# Nanobody substitutions at a polyketide cyclase interface

The target was a polyketide cyclase from Xanthomonadales.

Target sequence: MASKADIATEFLSLCASGKVREAYDRHVAENFRHHNAYFPGDRDALLTAMEQSAQSEPNKSFTVRQTIESADRVAVMSHLRRAQVDLEYAVVHILRFEQGRIVEMWDVAQEIPRDSPNQLGMF

Starting nanobody, numbered sequentially: QLQLVESGGGLVQAGGSMRLSCAASGSIDYSRIGWHRQAPGKQRELVAAILLDKTKYDDSVKGRFTISRDNTKNTVYLQMNSLKVEDTAVYYCARGDYLTLNRFDYWGQGTQVTVSS

All structures and binding outcomes described here were computed, and none was measured.

## CDR1 and CDR3 across the target surface

In round 1, the binder bearing Ser31→Ala/Tyr98→Phe was predicted to perform like the starting design, which remained the template, the best design so far. Phe98 kept the ring's contacts with target Phe39, Leu46, Met50 and Ser53 and added Ala49, although a backbone hydrogen bond to Asn36 disappeared. Position 31 still only grazed target Gln52. Both hydroxyls appeared dispensable here.

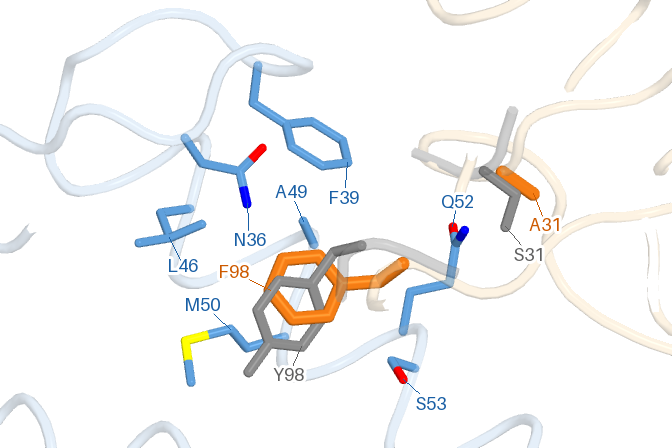
Tyr98→Phe/Ser31→Ala, with old side chains gray, new ones orange and target residues, including Phe39, Met50 and Gln52, blue. Only one of the repeated predictions is pictured each time, with dashes for its possible hydrogen bonds; the text follows the consensus of the predictions, so the two can differ.

In round 2, Arg103→Trp seemed strongly unfavorable to predicted binding. Arg103 had formed a salt bridge with target Glu111, and the variant could not be placed reliably. A neutral, bulky indole probably could not replace that charge pairing.

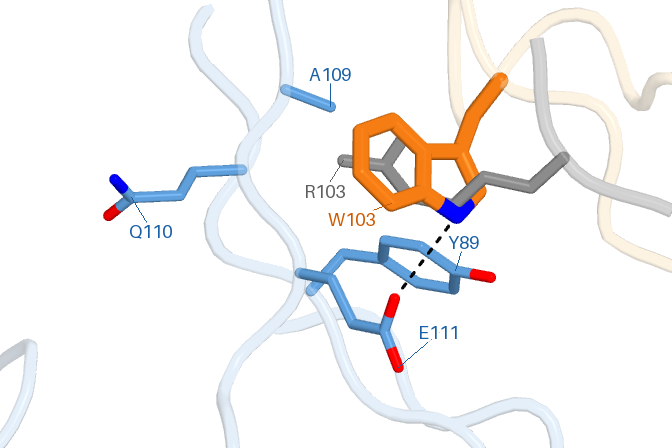
Arg103→Trp near target Tyr89, Ala109 and Glu111.

With Asp29→Ile/Asn102→Arg in round 3, the binder likely ranked far below the template in computed binding. Asp29 had hydrogen-bonded to target Gln52, and Asn102 had rested against target Tyr38. No dependable pose emerged, and the loss could not be assigned to either substitution.

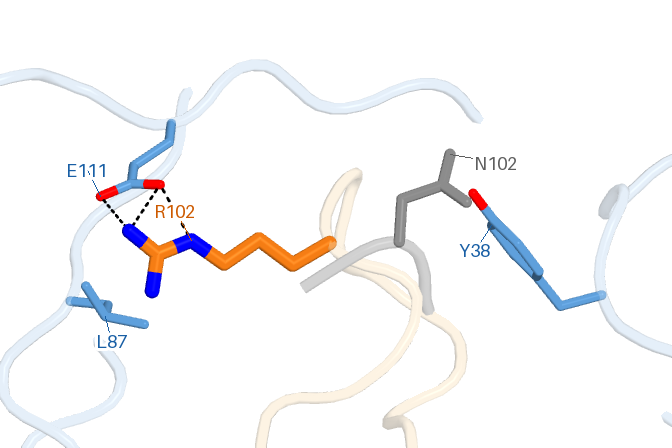
Asn102→Arg near target Tyr38, Leu87 and Glu111.

## The middle of CDR3

Introduced in round 4, Asp97→His/Leu101→Trp produced no net change in predicted binding. His97 lay against target Arg82, giving up a hydrogen bond to Ser53 but removing a negative charge near Glu57. Trp101 exchanged contact with target Phe39 for a backbone hydrogen bond to Tyr38, while binder Thr100 lost its bond to target Arg82. Gains and losses may have cancelled.

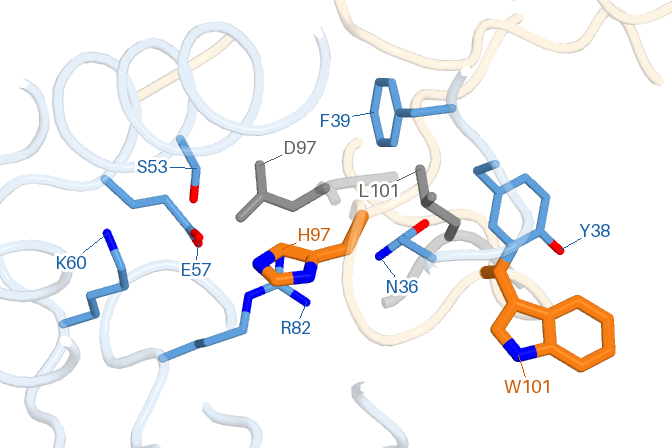
Asp97→His/Leu101→Trp among target Tyr38, Ser53, Glu57 and Arg82.

The round 5 binder, bearing Leu99→Pro/Leu101→Arg, was predicted to match the template. Leu99 had only skimmed the target, whereas Pro99 met target Arg82. Arg101 kept contact with target Tyr38 and formed a salt bridge with Asp107, but binder positions 51, 52 and 101 all lost contact with target Phe39, perhaps offsetting it.

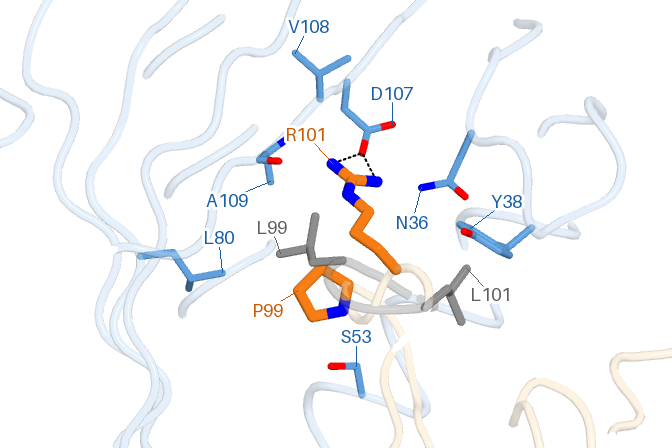
Leu99→Pro/Leu101→Arg among target Tyr38, Leu80 and Asp107.

In round 6, Asp29→Glu/Leu99→Asp appeared favorable to predicted binding, and the pair entered the template. Glu29 still engaged target Gln52, now through a backbone hydrogen bond. Replacing the loosely seated leucine, Asp99 hydrogen-bonded to target Ser53 and formed a salt bridge with Lys60. A carboxylate plausibly suited these polar neighbors, although neither substitution was tested alone.

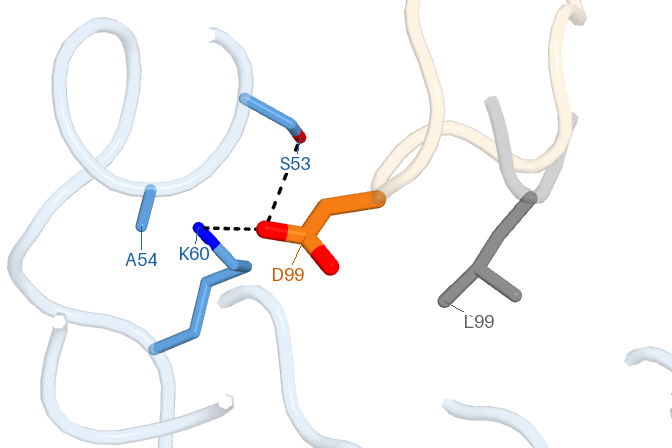
Leu99→Asp beside target Ser53, Ala54 and Lys60, with the old binder overlaid on the new pose.

With Thr100→Ser in round 7, the binder likely ranked above the template in modelled binding, and replaced it. In the previous template Thr100 had merely leaned on target Arg82; Ser100 hydrogen-bonded to it. Binder Asp99 gained a backbone hydrogen bond to the same arginine, and Asp97 a hydrogen bond to target Ser56. Removing the methyl group may have let the loop settle while preserving the hydroxyl.

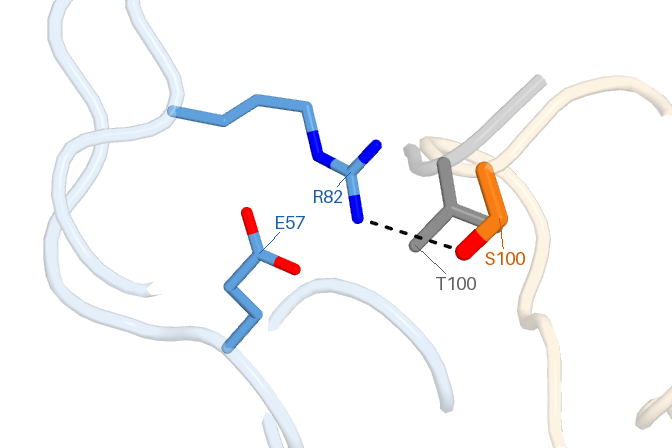
Thr100→Ser beside target Glu57 and Arg82.

Placed in this template in round 8, Leu101→Tyr left predicted binding about the same and was not kept. The ring pressed against target Tyr38, Tyr89 and Ala109, which leucine had only brushed, and Tyr101 hydrogen-bonded to target Asp107. Binder Tyr98, however, lost contact with target Phe39, so filling one space may have cost packing nearby.

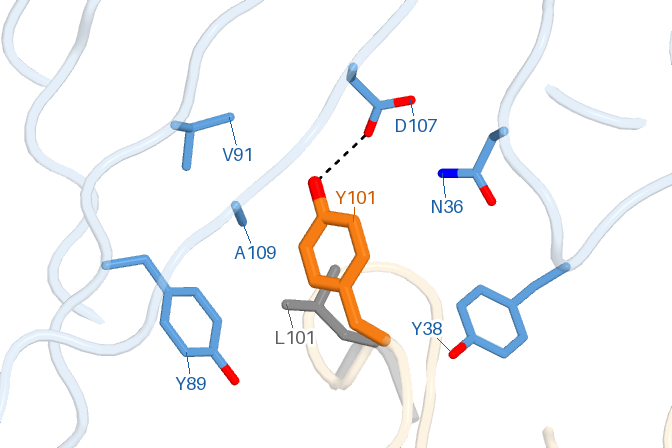
Leu101→Tyr among target Tyr38, Tyr89, Asp107 and Ala109.

## CDR1 and the base of CDR3

In round 9, the binder bearing Ser27→Gln/Asp105→Tyr was predicted to underperform the template by a wide margin. Tyr105 traded a salt bridge with target Arg82 for contact with Val85 and Leu87. Binder positions 27, 29 and 31 all lost hydrogen bonds to target Gln52. A new salt bridge between binder Asp97 and target Arg82 apparently did not compensate.

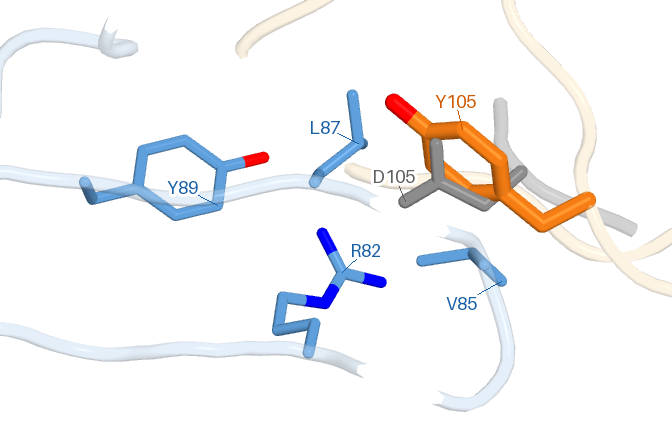
Asp105→Tyr near target Arg82, Val85 and Leu87.

In round 10, Tyr30→Phe/Ser100→Val seemed highly unfavorable to computed binding. Tyr30 had nestled against target Phe39, Ala45, Thr48 and Ala49, while Ser100 had bonded to target Arg82. Each substitution removed a hydroxyl, but without a trustworthy pose or separate tests, their roles remained unresolved.

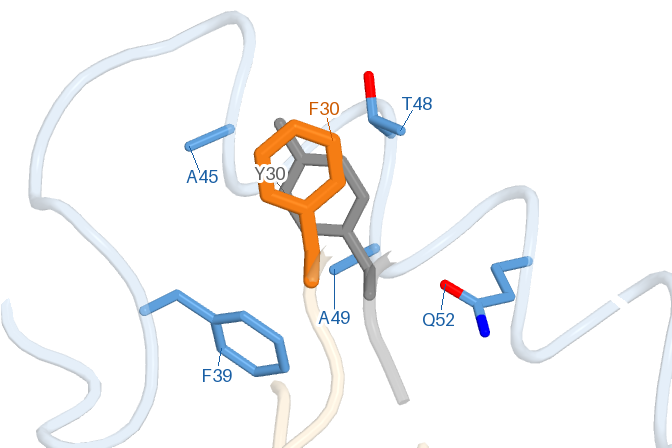
Tyr30→Phe near target Phe39, Ala45, Thr48 and Ala49.

With Arg32→Ile in round 11, the binder likely fell below the template in predicted binding. Neither side chain touched the target consistently, so direct contacts did not explain the result. The effect may have been indirect, since binder Tyr98 lost its packing against target Phe39, as did Asp99 against target Arg82.

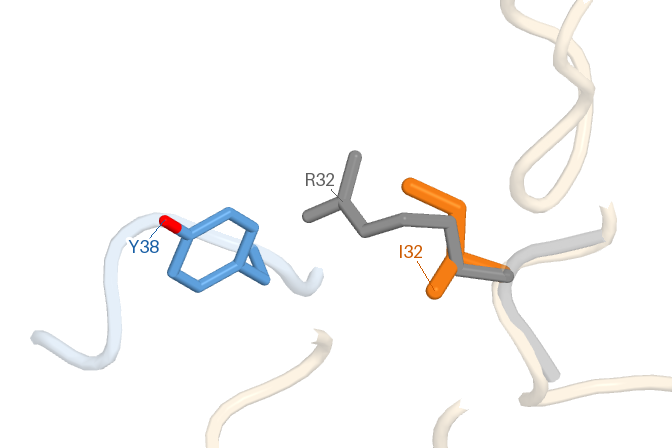
Arg32→Ile shown with target Tyr38.

Introduced in round 12, Arg95→Ser/Asn102→Phe produced a large loss in modelled binding. Arg95 had lightly touched target Gln52 and Ser56, whereas Ser95 made no lasting contact. Phe102 reached target Phe39 as well as Tyr38, and binder Asp97 switched its hydrogen bond from target Ser56 to Ser53. These modest shifts did not readily explain so large a loss.

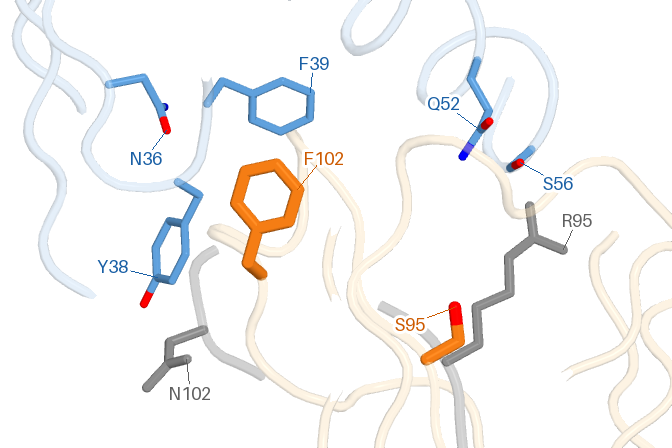
Arg95→Ser/Asn102→Phe with target Tyr38, Phe39, Gln52 and Ser56.

## Around target Arg82 and Tyr38

The round 13 binder, bearing Ser31→Leu/Ser100→Tyr, was predicted to fall far short of the template. Ser31 had hydrogen-bonded to target Gln52 and Ser100 to target Arg82, and the variant had no reliable placement. Either larger side chain might have crowded a site suited to serine.

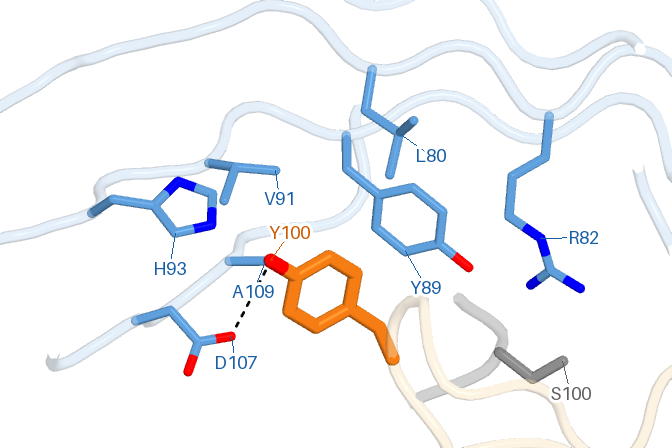
Ser100→Tyr among target Leu80, Arg82, Tyr89 and His93.

In round 14, Asp105→Leu appeared very unfavorable to predicted binding. Like tyrosine before it, leucine contacted target Val85 and Leu87 at the expense of the salt bridge to Arg82. This time the substitution stood alone and no other contacts changed, suggesting that the charge pair was worth much more than the hydrophobic contact.

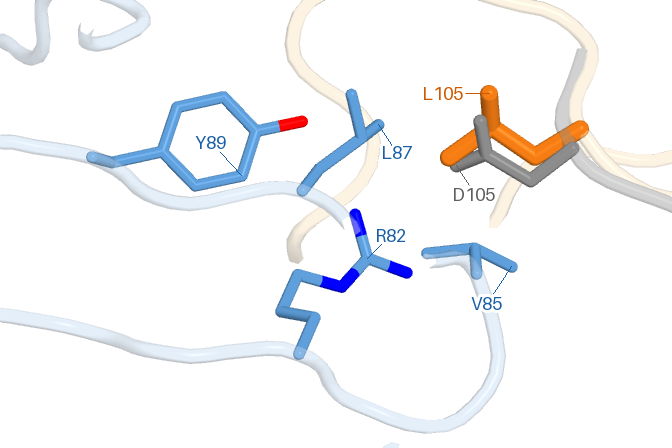
Asp105→Leu near target Arg82, Val85 and Leu87.

With Ser100→Arg/Asn102→Arg in round 15, the binder likely ranked far beneath the template in computed binding. The original residues had engaged target Arg82 and Tyr38, respectively, and the variant's pose was uncertain. Added bulk or positive charge near target Arg82 could have been responsible.

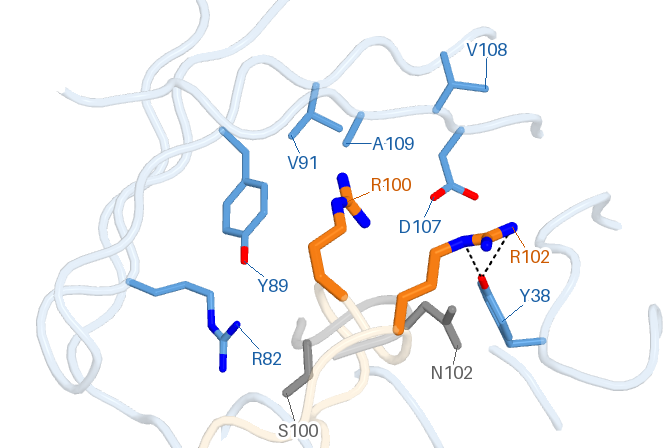
Ser100→Arg/Asn102→Arg among target Tyr38, Arg82, Tyr89 and Asp107.

Introduced in round 16, Ile28→Asn/Asn102→Gly produced a gain in predicted binding, and both were kept. Position 28 only grazed target Gln52 before and after, while Gly102 gave up most of the contact with target Tyr38. The contacts did not explain the gain. Glycine may have eased a turn in CDR3, or Asn28 may have suited CDR1 better.

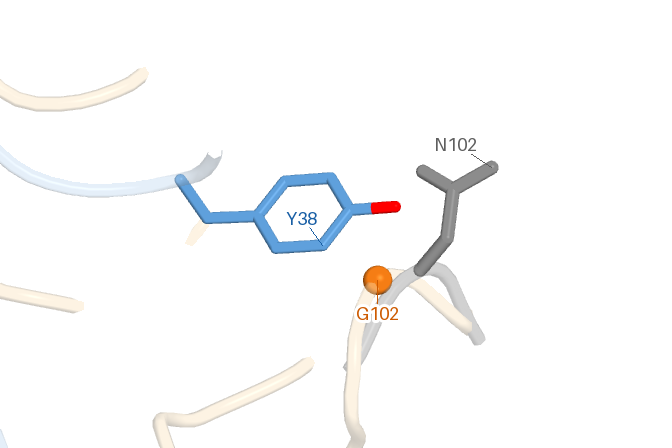
Asn102→Gly beside target Tyr38.

## The whole interface

The best design was that of round 16, carrying Ile28→Asn/Asp29→Glu/Leu99→Asp/Thr100→Ser/Asn102→Gly. It was predicted to bind far better than the starting nanobody, with a confidently modelled interface.

Final sequence: QLQLVESGGGLVQAGGSMRLSCAASGSNEYSRIGWHRQAPGKQRELVAAILLDKTKYDDSVKGRFTISRDNTKNTVYLQMNSLKVEDTAVYYCARGDYDSLGRFDYWGQGTQVTVSS

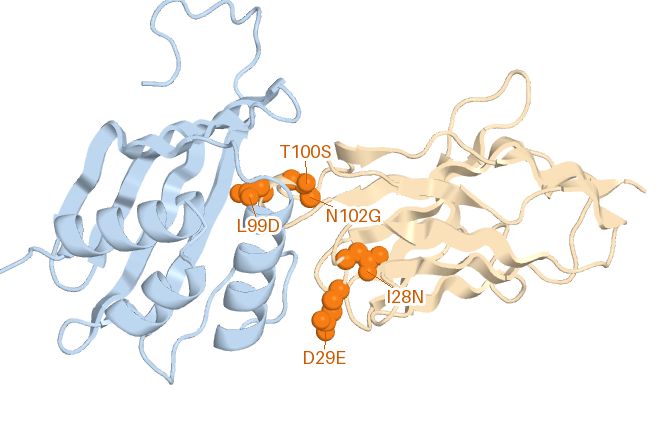
The final complex, with the target pale blue, the binder pale orange and side chains that differ from the start as orange spheres.

The predictions favored a CDR3 that complemented the target's charges: Asp99 for target Lys60, Asp105 for target Arg82 and Arg103 for target Glu111. They also favored a small hydroxyl side chain at position 100, hydrogen-bonded to target Arg82. The binder's aromatic Tyr30 and Tyr98 covered target Phe39 and the neighboring helix, while Glu29, Tyr30 and Ser31 hydrogen-bonded to target Gln52. Position 101 tolerated several large side chains without a net gain, and glycine at 102 was favored in combination with Asn28.

The predictions disfavored replacing the binder's charges at 103 or 105 with hydrophobic groups, and likewise replacing Arg32 with isoleucine, despite its lack of steady target contact. Side chains larger than serine at 100, and bulky ones at 102, also seemed best avoided, though most of that evidence came from paired substitutions.